# Mutations in an antibody Fv designed against Bacillus subtilis YjqA

Target, the uncharacterized protein YjqA (possibly a single domain): MGFIDGLLGNASTLSTAAVQEELAHILLEGEKVEAAFKLVRDLIVFTDKRLILVDKQGITGKKTEFQSIPYKSISRFSVETAGRFDLDSELKIWISGAELPAVSKQFKKDESIYDIQKVLAAVCM

Starting Fv: VH: QVQLVQSGAEVKKPGSSVKVSCKASGGTDDFYAIHWVRQAPGQGLEWIGRINQYLGITNYNQKFKGRATITADKSTSTAYMELSSLRSEDTAVYYCARTSEDHTALAAYWGQGTLVTVSS VL: QIQLTQSPSSLSASVGDRVTITCSASSSVNYLYWYQQKPGKAPKAWIYYASNLVSGVPSRFSGSGSGTDYTLTISSLQPEDFATYYCQQFSSGIVTFGGGTKVEIK

Structure prediction before any mutation:
Amino acid sequence: MGFIDGLLGNASTLSTAAVQEELAHILLEGEKVEAAFKLVRDLIVFTDKRLILVDKQGITGKKTEFQSIPYKSISRFSVETAGRFDLDSELKIWISGAELPAVSKQFKKDESIYDIQKVLAAVCM
Amino acid sequence: QVQLVQSGAEVKKPGSSVKVSCKASGGTDDFYAIHWVRQAPGQGLEWIGRINQYLGITNYNQKFKGRATITADKSTSTAYMELSSLRSEDTAVYYCARTSEDHTALAAYWGQGTLVTVSS
Amino acid sequence: QIQLTQSPSSLSASVGDRVTITCSASSSVNYLYWYQQKPGKAPKAWIYYASNLVSGVPSRFSGSGSGTDYTLTISSLQPEDFATYYCQQFSSGIVTFGGGTKVEIK
């Protein structure tokens, strides 16, 4: 699906084809990776069906979590910028019925948060 | 800029094990796979397996499942391939190869190869 | 497991000839790659996604195909093209190589 690509052009920080290949065991047949953003520890993947968050966990980073969030379950999201002396920002995503954010991700001098926010807006509305 | 340097040649007896190392230098990306590929004298390329440490994924050629173990040590940027229960048919040059950060499963960077000779 | 069959297994051609190598998959593949290997050297990445040349590969090389049938073509064979060419697929974390095609220059 080119909806996200058409809206943002080539906003991804990783090759969507590379991510498509590496996540083939998780993706459904016919499911297409449309955008992918690599952070320091995390990978944020948008498909034509869902948001997939790849989070490295544990002391050694040996555990990796693949969290799937259907777009329709996202109730709100926010971008919070740190003050004038800190270019860091934070993305939060809530799912329906949750008081606390399901996702909180920091972006250290990484403007891809704004592209990610635009994708969230497109897929949630 | 990525360079892969493998451990030196080894001579092994049948029934023993070998562990080949592959140290990576250069590059800025940690989203990649390390593949292990061998080539017996006069023969084609034979894939052994791969590891993507970022995703926590290891896959093996069914032929080597049970004998091959692929691991990686992120602190030393070194991948390893261990092959157990060696036979004379395992005599080959063993290569490590890394995918590029811009392309998918293309093995863009190759080590120099490690000759493993299995003889009695 | 997807099997890749390369044809021919070897060929001999003159400088300037057009050379075509085929790679047939036992079932449809998502991604098809080509490698060049010269004797005593590690393979080199040559073509990715069936038709895209790796940086530095001469424009006389081209690739085509989809589904199960793929080709690598050298439009005007040069002496430095003497090598063995391998196709490779990647599907669900598993790699398969073709058997190779050795190209010899007369």

The site comprises a helix bearing A18, E21, E22 and H25, and neighbouring strands bearing K38, L43, K56 and F66. Initially, CDR-H3 and the VL loops surround E21, while CDR-H1 and CDR-H2 reach from E22 to the strands. Binder residues are marked VH or VL, and unmarked residues belong to the target. Numbering is sequential along each chain.

All structures and changes in binding described here come from computation, not experiment.

## 1. VH F31Y with VL Y31N

In the starting Fv, VH F31 rests against L14, V19, E22 and K38, and VL Y31 against E21. Mutating both is predicted to be deleterious. VH Y31 reaches L43 but leaves V19 and E22, while VL N31 only grazes the helix. Poorer helix coverage is a plausible cause, though either mutation could be responsible.

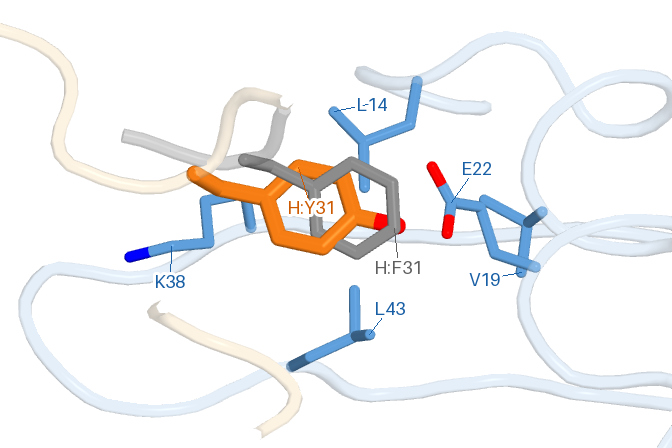
VH F31Y, with the old side chain gray, the new one orange and target L14, V19, E22, K38 and L43 blue. Each close-up shows one of several predicted models, with close polar atoms joined by dashes; the text counts only contacts that most of the models share.

## 2. VH R50N with VL Y49N

Asparagines replace VH R50, which forms a salt bridge with E22, and VL Y49, which lies against A17. Predicted affinity decreases sharply, and the Fv cannot be placed reliably on the target. Losing the charge partner of E22 may matter, but the two effects cannot be separated.

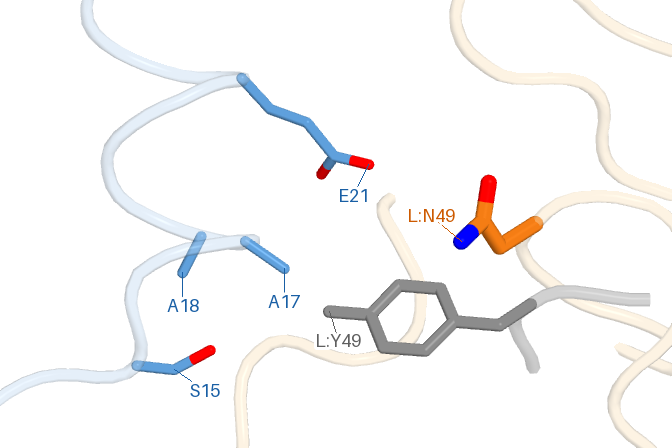
VL Y49N with target S15, A17, A18 and E21.

## 3. VH T104L

VH T104, in CDR-H3, contacts A18 and hydrogen-bonds to E21. Leucine is predicted to be neutral, so the starting Fv remains the current lead. VH L104 touches A18 and E22 and bonds to E21 through its own backbone. Added nonpolar contact may be offset by the cost of fitting a longer side chain.

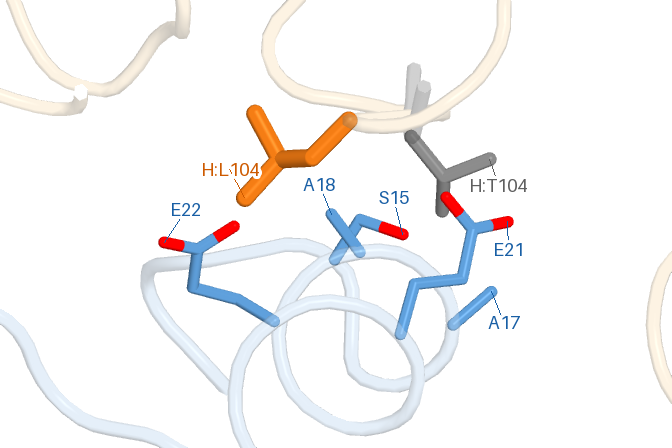
VH T104L with target A18, E21 and E22.

## 4. VH Y54F

In CDR-H2, VH Y54 hydrogen-bonds to the backbone of R41, D42 and L43, leans on R41 and L43, and bonds to K56 through its own backbone. Removing its hydroxyl is predicted to be beneficial, and this design becomes the current lead. VH F54 lacks those bonds and settles against K38, D42 and L43. The patch may suit a plain ring, which avoids the cost of stripping water from a hydroxyl.

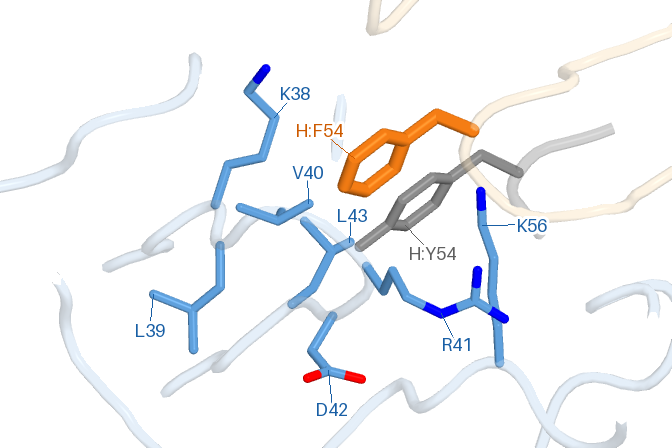
VH Y54F with target K38, R41, D42, L43 and K56.

## 5. VL Y33N

VL Y33 donates a hydrogen bond to E21. With asparagine here, predicted affinity is essentially unchanged, and the mutation is not kept. The shorter side chain makes no persistent target contact. Other partners of E21 may make this bond dispensable.

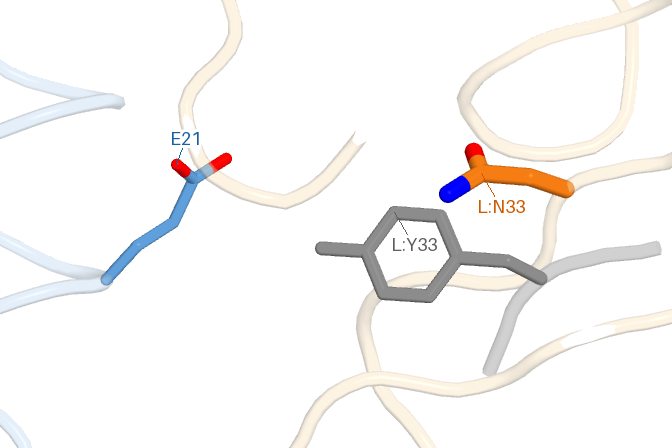
VL Y33N with target E21.

## 6. VH A105S

The backbone of VH A105 hydrogen-bonds to E21. Serine is predicted to be neutral, and the current lead stands. VH S105 keeps that bond and adds another to E21, but VH H103 loses its own, suggesting an even exchange.

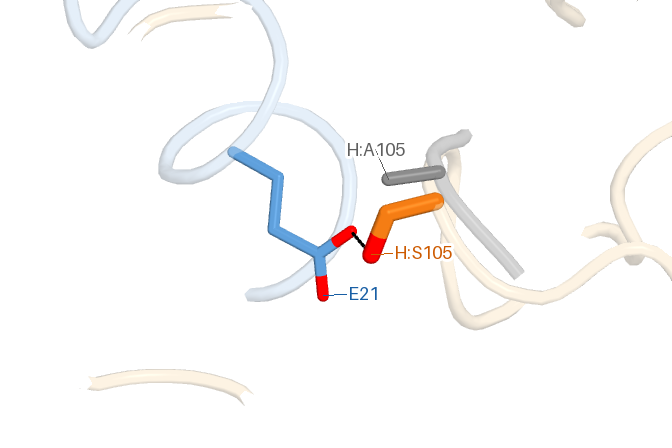
VH A105S with target E21.

## 7. VH E101L

VH E101 only brushes S15 and A18. Leucine leaves predicted affinity about the same and is not retained. It also approaches L14, but all its contacts remain marginal, probably too slight to reward a hydrophobic side chain.

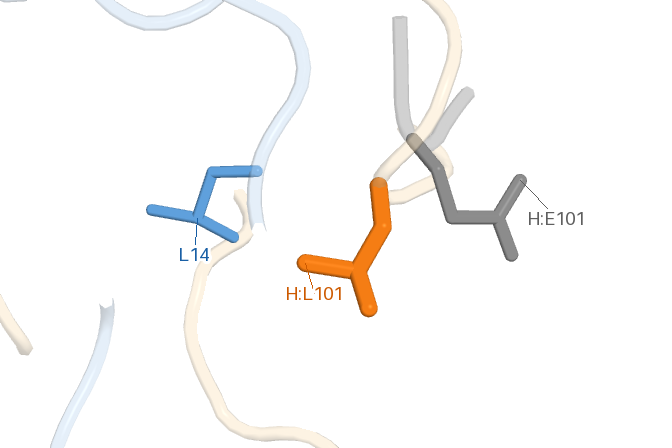
VH E101L with target L14.

## 8. VH T104V

In the current lead, VH T104 contacts A18 and E22, hydrogen-bonds to E22, and bonds to E21 through its backbone. Predicted affinity increases with valine, which is carried forward. VH V104 preserves the backbone bond and fits against E21 and E22. Valine has threonine's shape with a methyl replacing the hydroxyl, so it may suit the glutamates' aliphatic stems without leucine's extra bulk.

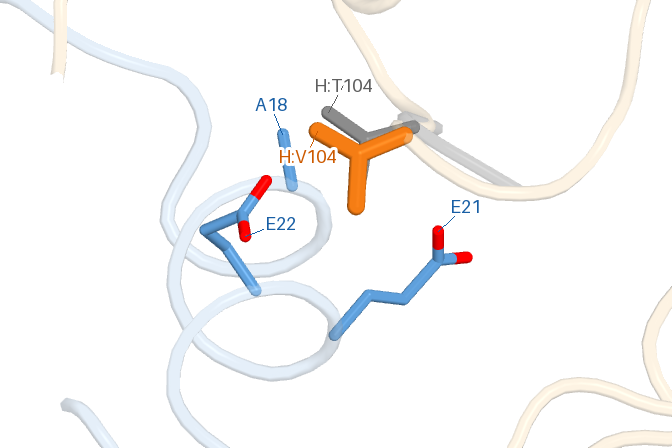
VH T104V with target A18, E21 and E22.

## 9. VH G56D

VH G56 lies at the fringe of K56, G61, K62 and T64. Aspartate is predicted to be neutral and is not adopted. It forms no salt bridge with either lysine, so its charge probably remains solvated.

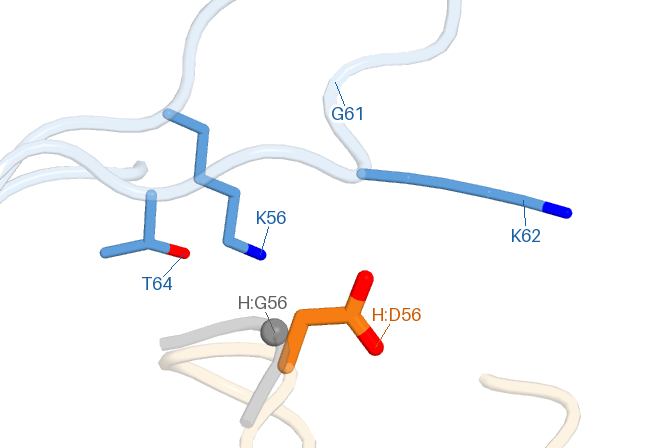
VH G56D with target K56, G61, K62 and T64.

## 10. VH G56N with VH V104T

This design alters VH G56, loosely adjacent to G61 and K62, and reverts VH V104, which sits against E21 and E22. Predicted affinity decreases. VH N56 bonds to the backbone of G61 and K62, while VH T104 contacts A17, A18 and E21 and hydrogen-bonds to E21. Losing valine may outweigh the new bonds, although this pair does not isolate its effect.

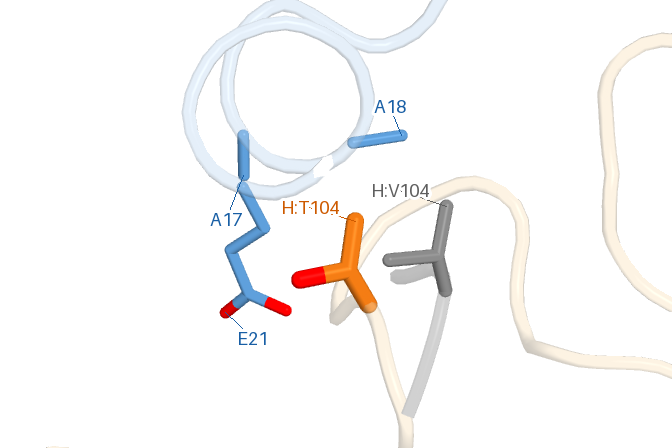
VH V104T with target A17, A18 and E21, the previous binder superimposed on the new pose.

## 11. VH H103W

VH H103 both touches and hydrogen-bonds to E21. Tryptophan is predicted to be strongly deleterious. The new ring lies against A18, V19 and E22, the Fv shifts, and VH F31 loses contact with A18 and V19. The large indole appears to compete for surface that CDR-H1 already covers.

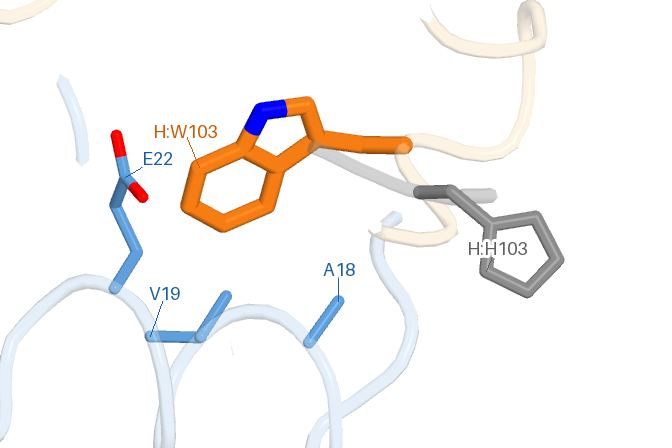
VH H103W with target A18, V19 and E22, the previous binder superimposed on the new pose.

## 12. VH E101G with VL V54E

VH E101 skims S15 and A18, whereas VL V54 has no lasting target contact. Together the mutations are predicted to be slightly beneficial, and both enter the current lead. Neither position engages the target more closely, although VH D30 gains contact with K38. The contacts do not clearly explain the gain, and neither mutation can be credited alone.

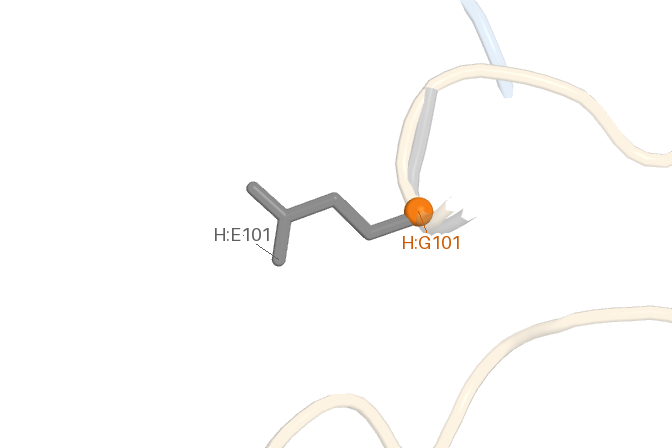
VH E101G, with no target residue near enough to draw.

## 13. VL S92Y

VL S92, in CDR-L3, lies against H25. Predicted affinity holds steady with tyrosine, so serine stays. The ring meets the same histidine, suggesting that this edge of the site tolerates bulk without rewarding it.

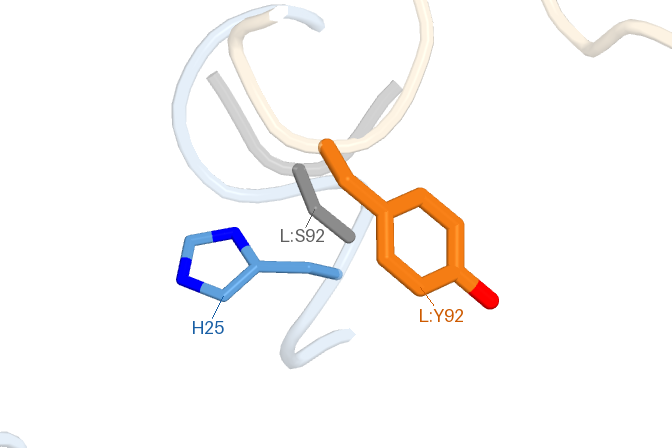
VL S92Y with target H25.

## 14. VH L106R

VH L106 makes only glancing contact with E21. Arginine causes a large decrease in predicted affinity. Despite the acidic helix nearby, it finds no stable target partner, and VH F31 and VH L55 both lose L43. Leucine may support the CDR-H3 conformation or VH–VL pairing, as its direct target contacts do not explain the loss.

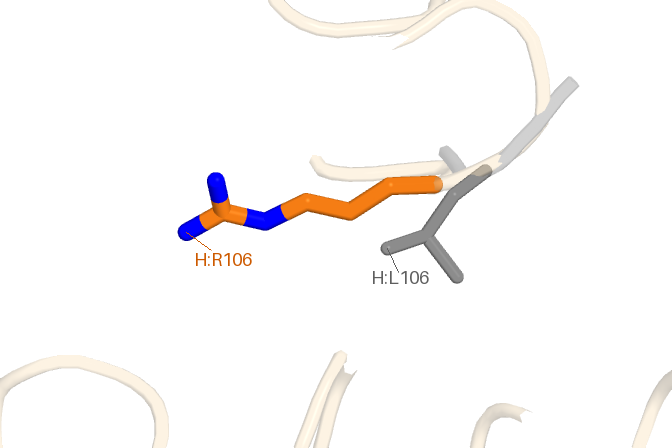
VH L106R, with no target residue near enough to draw.

## 15. VH N52R

VH N52 hydrogen-bonds to E22. Arginine is predicted to be strongly deleterious, and no dependable binding pose emerges. Although its charge complements glutamate, the long side chain probably crowds a spot where VH R50 already pairs with E22.

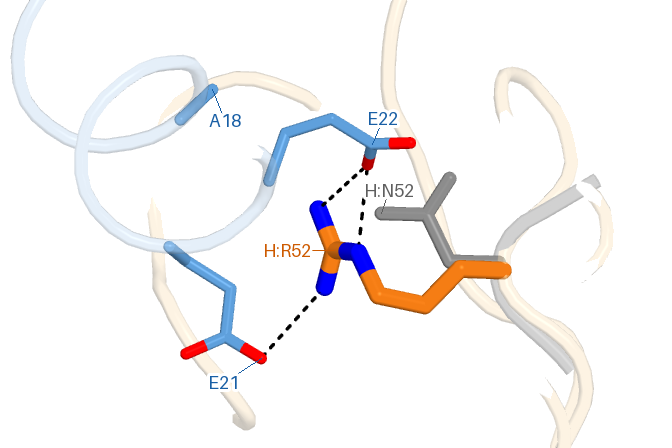
VH N52R with target A18, E21 and E22, the previous binder superimposed on the new pose.

## 16. VH F31W

VH F31 now nestles among L14, A18, V19, E22 and L43. Predicted affinity decreases with tryptophan. VH W31 keeps these contacts except A18, but VH F54 and VH L55 lose L43. The larger ring may disturb how the neighbouring loop sits.

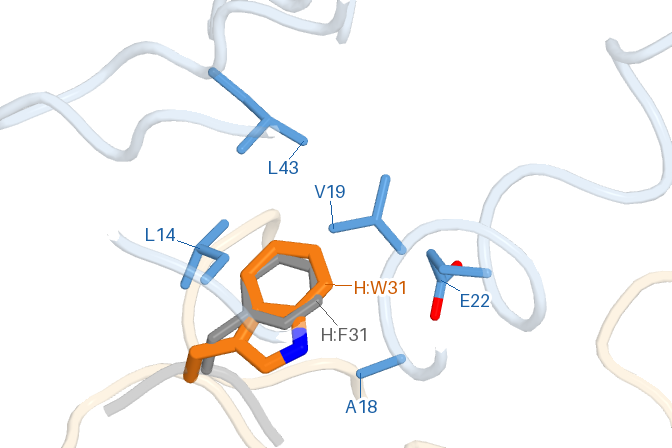
VH F31W with target L14, A18, V19, E22 and L43.

## 17. VH I57T

VH I57 is only lightly in touch with E22, T64 and F66. Threonine is predicted to be neutral, leaving the current lead in place. Just a faint contact with T64 remains, which suggests that hydrophobic bulk contributes little here.

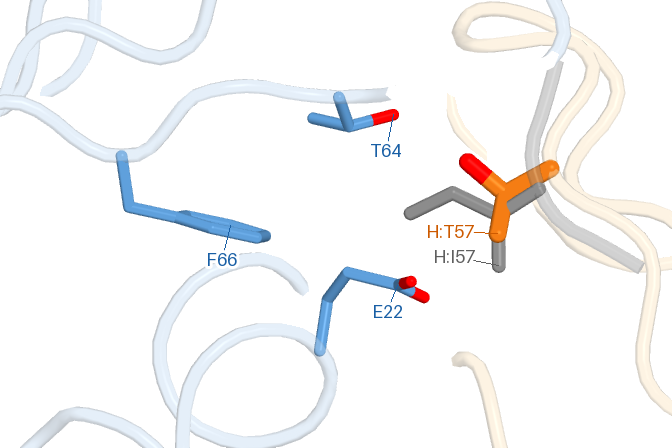
VH I57T with target E22, T64 and F66.

## 18. VH F31T with VH N52K

This pair replaces the VH F31 ring, set among L14, A18, V19, E22 and L43, and the VH N52 amide that bonds to E22. Predicted affinity falls steeply, and the pose is too uncertain to assign contacts. Either mutation could contribute, though the resemblance to VH N52R suggests that long cations fit poorly at VH position 52.

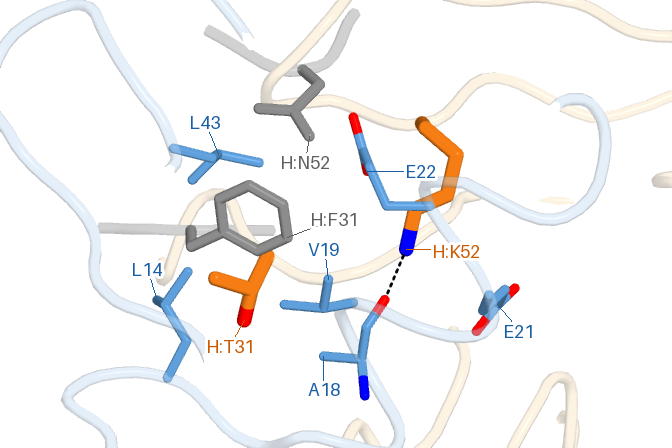
VH F31T and VH N52K with target L14, A18, V19, E21, E22 and L43.

## 19. VH V104T

VH V104, lying against E21 and E22, now reverts alone. The mutation is predicted to be deleterious. VH T104 keeps the backbone bond to E21 and adds hydrogen bonds to E22, while VH N52 loses its bond to E22 and VH L55 its backbone bond to T64. The hydroxyl may compete with an existing partner of E22, consistent with the preference for valine in design 8.

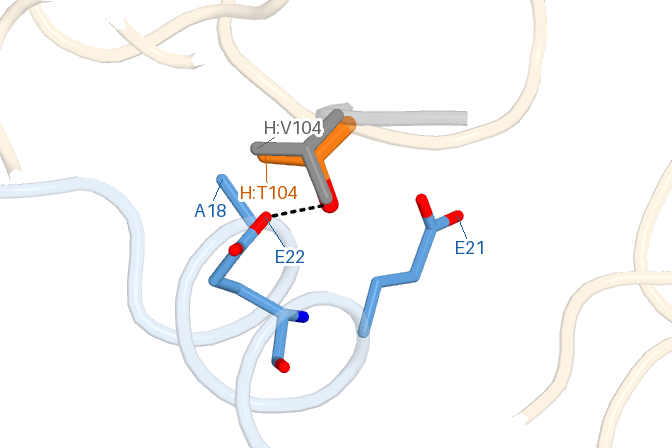
VH V104T with target A18, E21 and E22.

## The final design and what the predictions favor

Design 12 is the best overall, carrying VH Y54F, VH E101G, VH T104V and VL V54E. It is predicted to bind far better than the starting Fv, although its modelled interface is only moderately certain.

Final Fv: VH: QVQLVQSGAEVKKPGSSVKVSCKASGGTDDFYAIHWVRQAPGQGLEWIGRINQFLGITNYNQKFKGRATITADKSTSTAYMELSSLRSEDTAVYYCARTSGDHVALAAYWGQGTLVTVSS VL: QIQLTQSPSSLSASVGDRVTITCSASSSVNYLYWYQQKPGKAPKAWIYYASNLESGVPSRFSGSGSGTDYTLTISSLQPEDFATYYCQQFSSGIVTFGGGTKVEIK

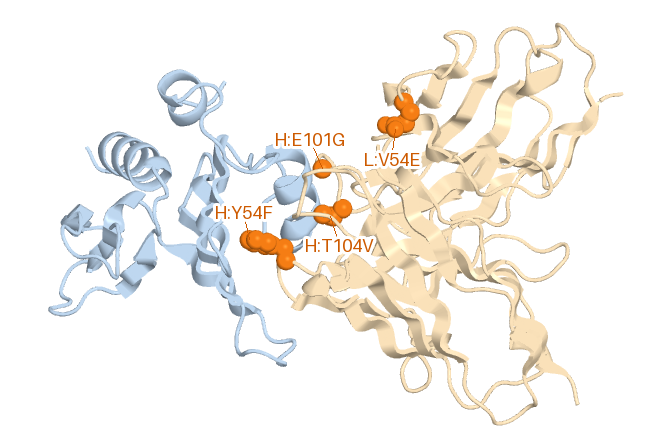
The final complex, with the target pale blue, the binder pale orange and side chains that differ from the start as orange spheres.

The predictions favor a binder that surrounds E21 and E22 with both polar partners and compact nonpolar surface. E22 takes a salt bridge from VH R50 and a hydrogen bond from the short amide of VH N52. E21 bonds to VH H103, VL Y33, VL Y49 and the CDR-H3 backbone, though VL Y33 appears replaceable. Against both glutamates, the small, branched, nonpolar VH V104 is preferred.

Beside the helix, the predictions favor plain phenyl rings: VH F31 among L14, A18, V19 and L43, and VH F54 against K38 and L43. Peripheral positions such as VH 56, VH 57 and VL 92 tolerate the single mutations tried without predicted gain.

The changes to avoid are tryptophan at VH 31 or VH 103, a long cation at VH 52 and arginine at VH 106. The predictions also disfavor hydroxyls at VH 54 and VH 104, where a well-fitted nonpolar side chain does better despite making fewer hydrogen bonds.